The target was a cytochrome c from an Acidobacteriota bacterium, possibly a single domain of the protein.

Target sequence: MKRFAKASEFVFLTFLLATGWAGLSASSAQAKEPASTVFDAKCAMCHAKDGSGNTPMGKNMKVPDFRSKAVQSKSNADLATIIEKGKGMMPQYGSQFSKEEINDMVAYIRKLGAKK

The binder was a 120-residue nanobody (VHH), numbered sequentially along its chain rather than by an antibody scheme.

Starting nanobody: QVKLQQSGGGLVQPGGSLRLSCAASESISGRYAIGWYRQAPGNQRELVATIITGVNPSYADSVKGRFTISRDNAKNTVYLQMNNLEPGDTAVYYCNLEIEEPDGSTYDYWGQGTQVTVSS

The site on the target included helical residues D40 to C46 and P56 to M61, along with loop residues such as K49, T55, M89 and Y93. It offered several methionines amid charged and polar groups. Every structure and every effect on binding described here was computed, not measured in an experiment. Each mutant was built from the current lead, the best design up to that point, and compared with it.

## Mutant 1: V55Y and G104T

V55Y with G104T was predicted to be a large setback. Binder V55, in CDR2, had rested against target K42, P91 and Y93, while G104, in CDR3, only grazed target K49. The mutant could not be placed reliably. Tyrosine may have been too bulky for the valine's space.

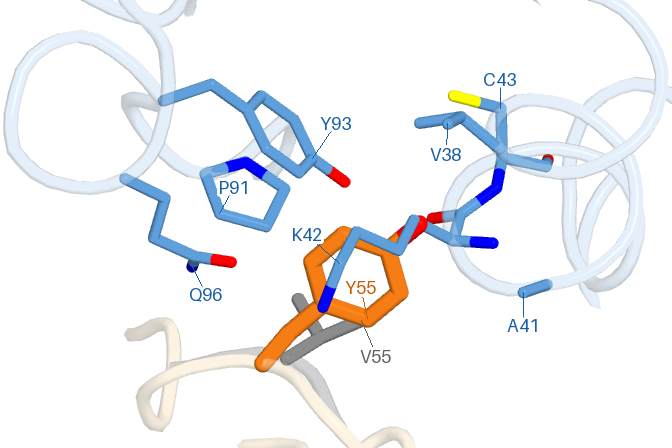
V55Y laid onto the earlier pose near target K42, P91 and Y93, with the old side chain gray, the new one orange and target residues blue. Throughout, dashed lines are the polar contacts of just the one model drawn; a bond that most other predictions lack is treated as absent in the text.

## Mutant 2: V55Y and G104P

With V55Y and G104P, the modelled binder held the target far less firmly, again without a dependable pose. The shared tyrosine was the natural suspect, but both mutants also replaced a flexible glycine, so neither substitution could be blamed alone.

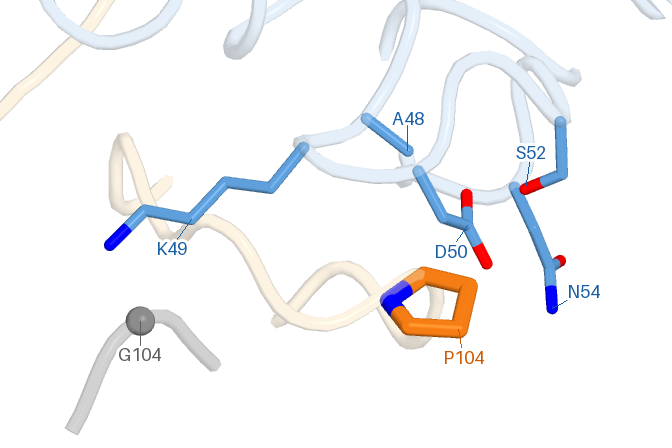
G104P laid onto the earlier pose near target K49, D50 and N54.

## Mutant 3: Y59M

With Y59M in place, predicted engagement was about as good as the current lead's. Tyrosine and methionine alike only brushed target G88 and M89 from CDR2, although neighboring binder S58 gained packing against M89. The aromatic ring appeared dispensable, but the lead was unchanged.

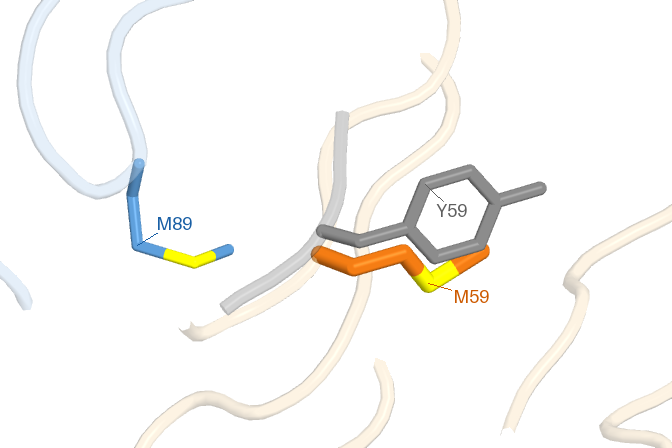
Y59M beside target M89.

## Mutant 4: I99M and Y107L

The mutant carrying I99M and Y107L was expected to associate much less readily than the current lead. Neither CDR3 residue had steadily touched the target, so lost contacts did not explain why no reliable pose emerged. These side chains may have supported the loop's shape.

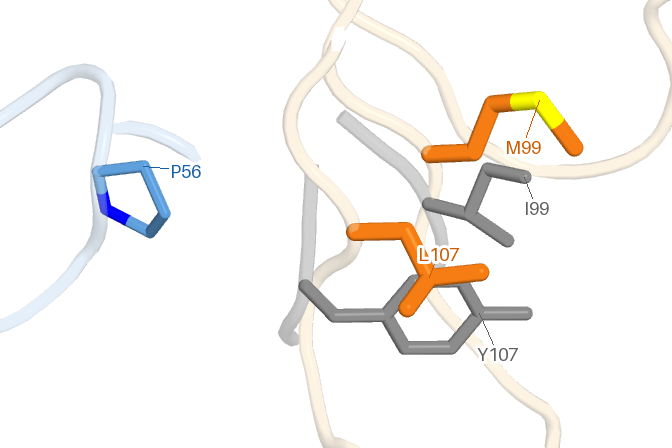
I99M and Y107L, shown with target P56.

## Mutant 5: R31A and G35N

The computed outcome of R31A with G35N was a large loss of binding, with no trustworthy pose. In CDR1, binder R31 had hydrogen-bonded to the backbone of target D40 and lain against A41, whereas G35 had no steady contact. Alanine could not supply that side-chain bond, and asparagine at 35 may have crowded the nanobody's fold.

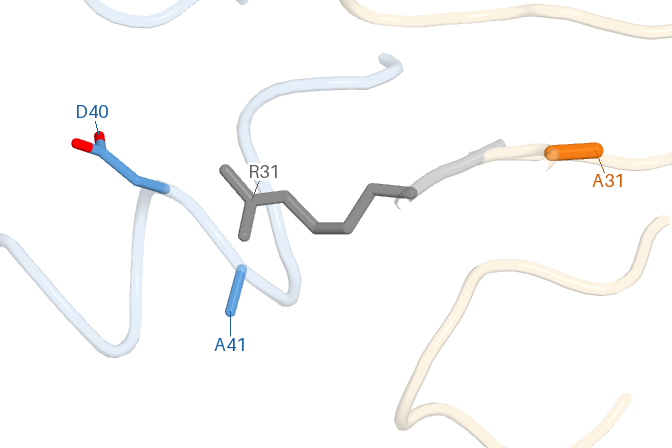
R31A laid onto the earlier pose beside target D40 and A41.

## Mutant 6: E100F and D108E

E100F and D108E probably left the binder holding less tightly, by prediction. In CDR3, E100 had skimmed target D40, M45 and K49, and D108 had leaned on target P56. Both replacements were larger, but the mutant's placement was too uncertain to show whether either fitted.

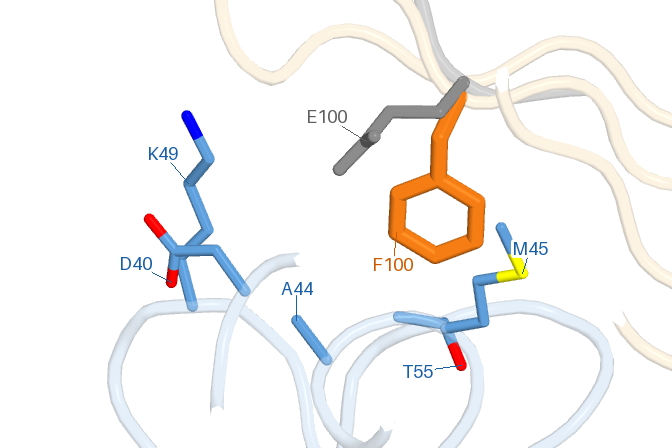
E100F near target D40, A44, M45 and K49.

## Mutant 7: R31I

R31I amounted to a large predicted setback, and its pose was unresolved. Isoleucine could not reproduce the arginine's hydrogen bond to the backbone of target D40. Since this substitution came alone, it suggested that position 31 needed a polar donor, or disliked a branched hydrophobic side chain.

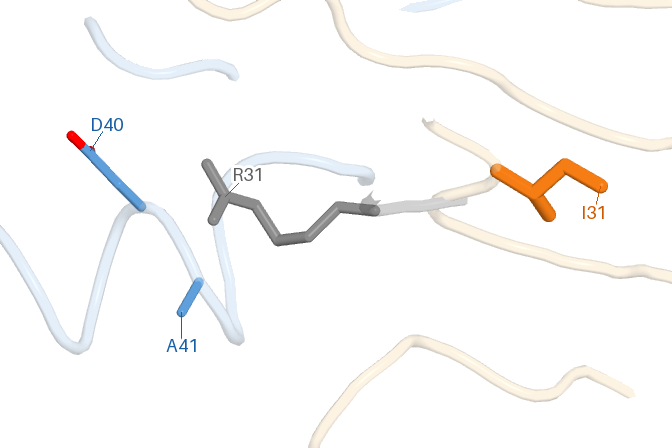
R31I laid onto the earlier pose beside target D40 and A41.

## Mutant 8: T106I

With T106I, the binder was predicted to hold the target more firmly. Threonine at this CDR3 position had only skirted target T55 and P56, whereas isoleucine settled against both. Binder A33 also gained packing on target M45, and binder N56 a hydrogen bond to target S95, so the benefit may have been partly indirect. This mutant became the current lead.

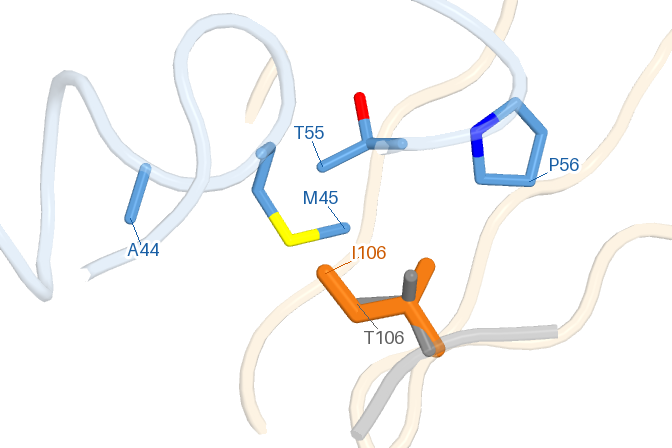
T106I beside target T55 and P56.

## Mutant 9: A33Y and I52N

With A33Y and I52N in place, the target was engaged far worse in the model, and no dependable pose emerged. Binder A33 in CDR1 had nestled against target M45 and M57, and I52 in CDR2 against M45. A bulky ring and a polar amide could each have disturbed this close hydrophobic fit.

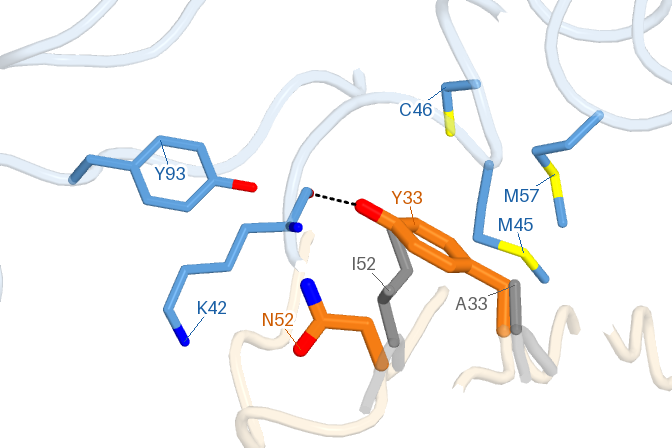
A33Y and I52N near target M45, C46 and M57.

## Mutant 10: I106P and D108Y

The I106P and D108Y mutant was expected to associate far less readily, and could not be positioned with confidence. Both original residues had pressed on target P56, with I106 also reaching target T55. Proline's rigid backbone or tyrosine's bulk may have distorted this stretch of CDR3.

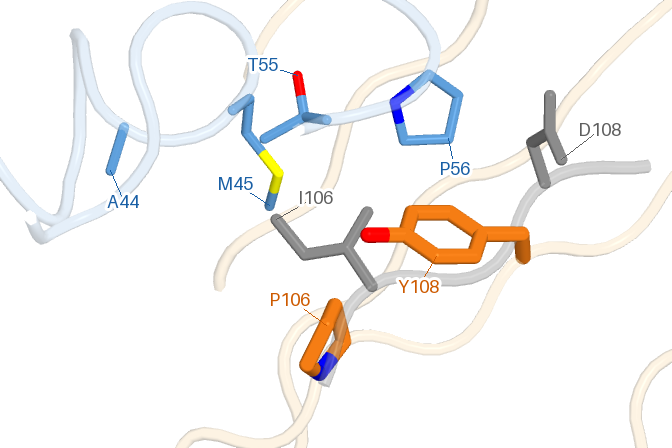
I106P and D108Y near target T55 and P56.

## Mutant 11: R31N and E100L

R31N with E100L brought a computed gain in binding. Asparagine kept the hydrogen bond to the backbone of target D40, though it lost the arginine's packing on D40 and A41. Leucine exchanged the salt bridge E100 had made with target K49 for hydrophobic contact with target A44 and M45. Binder P102 gained a backbone hydrogen bond to K49, while binder N56 lost its bond to target S95.

Covering the methionine while preserving the D40 bond plausibly helped, though the two effects were not separated. Both substitutions passed into the current lead.

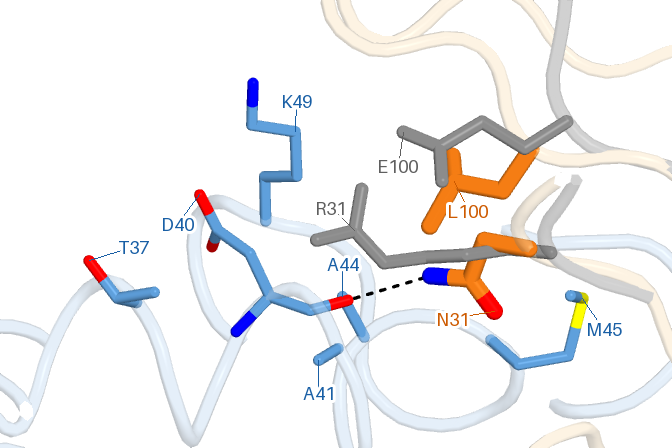
R31N and E100L near target D40, A44, M45 and K49.

## Mutant 12: S58N and G104N

S58N and G104N left the binder likely to bind less tightly, as modelled. In CDR2, N58 kept the serine's contacts with target M89 and added a hydrogen bond to the backbone of target G88 and packing on P91. N104 bonded to and lay against target K49. However, binder I52 came away from target M45, perhaps a greater cost than the new contacts could repay.

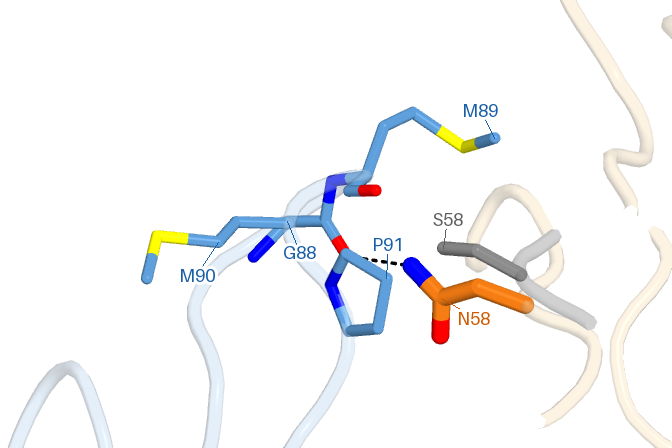
S58N beside target G88, M89 and P91.

## Mutant 13: V55Q and E98L

V55Q with E98L was a neutral change in the prediction. Glutamine gave up packing on target P91 but hydrogen-bonded to target Y93 and the backbone of K42. In CDR3, leucine retained contact with target M45 and P56 but lost the glutamate's packing and hydrogen bond with M57. Gains and losses may have cancelled, and neither substitution was kept.

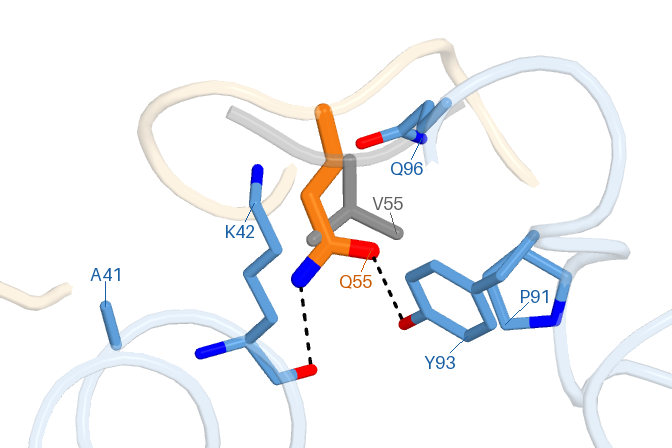
V55Q near target K42, P91 and Y93.

## Mutant 14: N31R and P102D

With N31R and P102D, the modelled binder held the target less firmly. The restored arginine touched target A41 but did not recover the bond to target D40, which may have contributed. In CDR3, aspartate kept the proline's backbone bond to target K49 without forming a salt bridge, and may have made the loop floppier.

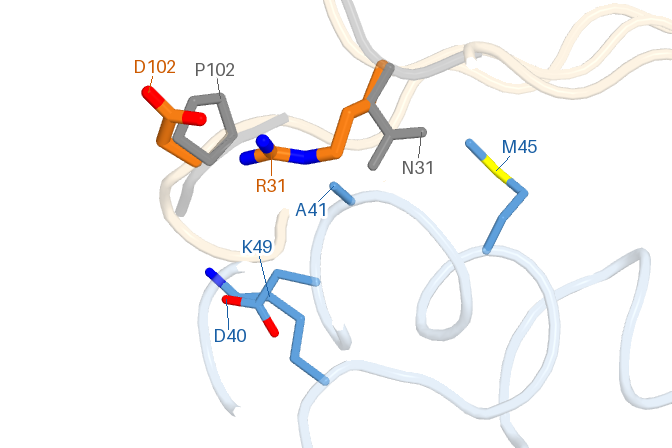
N31R and P102D near target D40, A41 and K49.

## Mutant 15: N56S and G104Q

With N56S and G104Q in place, predicted engagement was far worse than the current lead's. Position 56 in CDR2 remained peripheral, near target P91 and Q92. Q104 reached target D40 and K49, and binder N31 gained a bond to the backbone of target A41. Meanwhile, binder I52 lost target M45, and binder G54 and P102 lost their backbone bonds to target K42 and K49. The new contacts seemed to come at the expense of established ones.

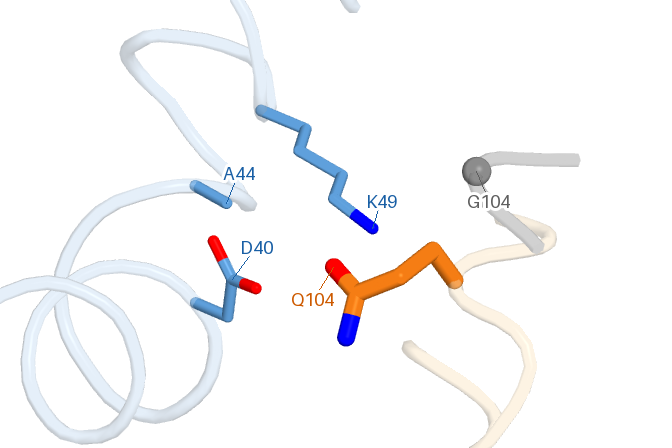
G104Q near target D40, A44 and K49.

## Mutant 16: Y59W and N96R

The Y59W and N96R mutant was expected to associate less readily than the current lead. Tryptophan only grazed target M89, and R96, at the base of CDR3, brushed target P56 and N60 where asparagine had made no steady contact. Binder N31 and N56 gained bonds to the target backbone at A41 and Q92, respectively, but binder D108 lost its packing on P56.

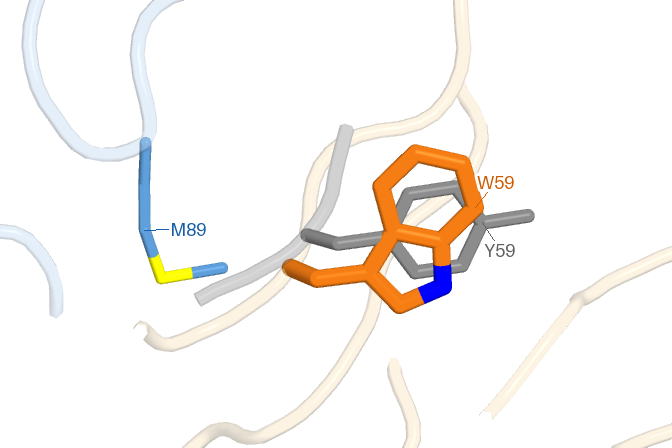
Y59W beside target M89.

## Mutant 17: N96R

The computed outcome of N96R alone was a loss of binding. Arginine again only skimmed target P56 and N60, and binder D108 again left P56. This substitution was therefore enough to cause a setback without Y59W, perhaps because its long, positive side chain drew D108 away.

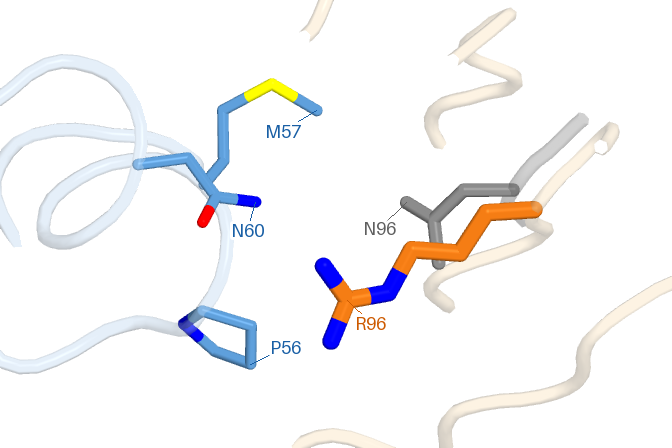
N96R near target P56, M57 and N60.

## Mutant 18: I34M and I106S

Together, I34M and I106S were predicted to leave the binder holding more tightly. The contacts did not explain this. Position 34 in CDR1 had no steady target contact before or after, serine kept only a light touch on target N54, T55 and P56, and binder V55 lost its packing on target P91. Internal repacking may have helped, but neither substitution was tested alone. This mutant became the current lead.

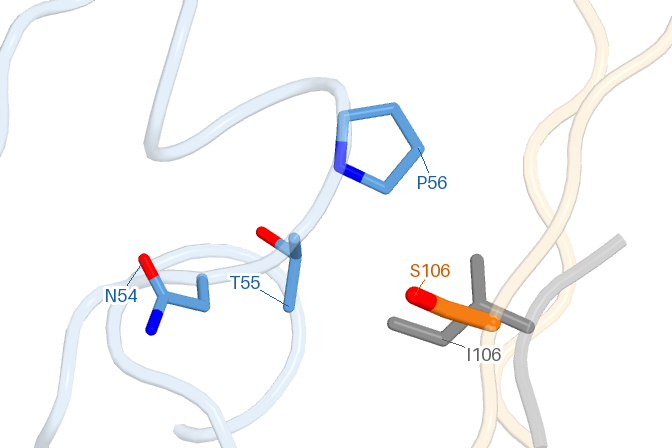
I106S beside target N54, T55 and P56.

## Mutant 19: S106D

S106D was a predicted setback. Aspartate pressed against target P56, which serine had only brushed, but found no charged partner. Partly burying a carboxylate against proline may have been costly, and the serine was retained.

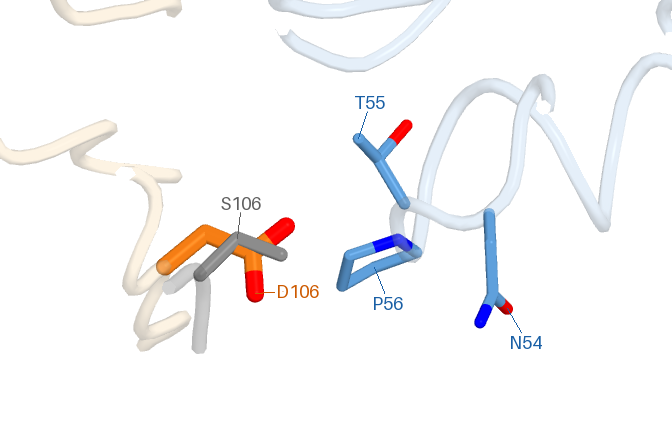
S106D beside target N54, T55 and P56.

## The design and its interface

Mutant 18 was the best overall, carrying R31N, I34M, E100L and T106S relative to the start. Its predicted binding was far better than the starting nanobody's, and its interface was modelled with confidence.

Final nanobody: QVKLQQSGGGLVQPGGSLRLSCAASESISGNYAMGWYRQAPGNQRELVATIITGVNPSYADSVKGRFTISRDNAKNTVYLQMNNLEPGDTAVYYCNLEILEPDGSSYDYWGQGTQVTVSS

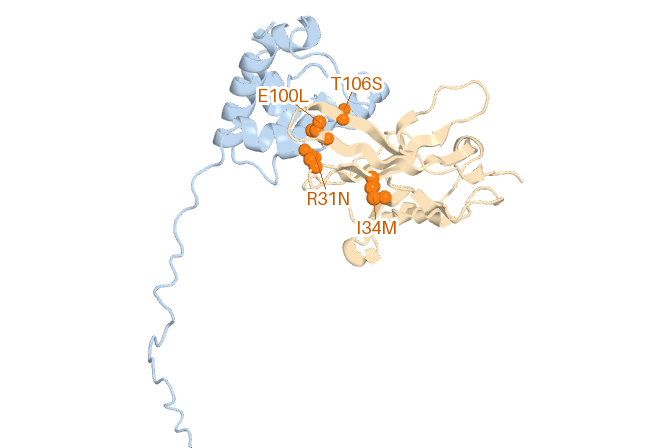
The whole final complex, with the target pale blue, the binder pale orange and side chains that differ from the start as orange spheres.

The predictions favored close, largely hydrophobic cover for the target's methionines. Binder A33, I52, L100 and the stem of E98 surrounded target M45, while binder L47, T50 and E98 covered target M57. Framework L47 also reached target M61 and M89. A small residue at 33 and aliphatic ones at 52 and 100 suited this surface, and compact V55 fitted against target K42 and Y93.

Around that core, the models favored hydrogen bonds to the target's backbone, from binder N31 to D40, S58 to M89, K64 to G88 and E98 to M57. The binder's own backbone bonded through G54 to target K42, P102 to target K49, and R45 and L47 to target N60, on which binder Y37 also packed. Position 31 appeared to need a polar donor, and D108 was best left resting on target P56.

The predictions disfavored isoleucine at 31, arginine at 96 and aspartate at 106, where uncharged serine or isoleucine served better. With less certainty, because the substitutions came in pairs, they also argued against aromatic bulk at 33 or 55 and against replacing G104. Extra contacts at the rim did not pay when the binder's hold on target M45 or P56 loosened.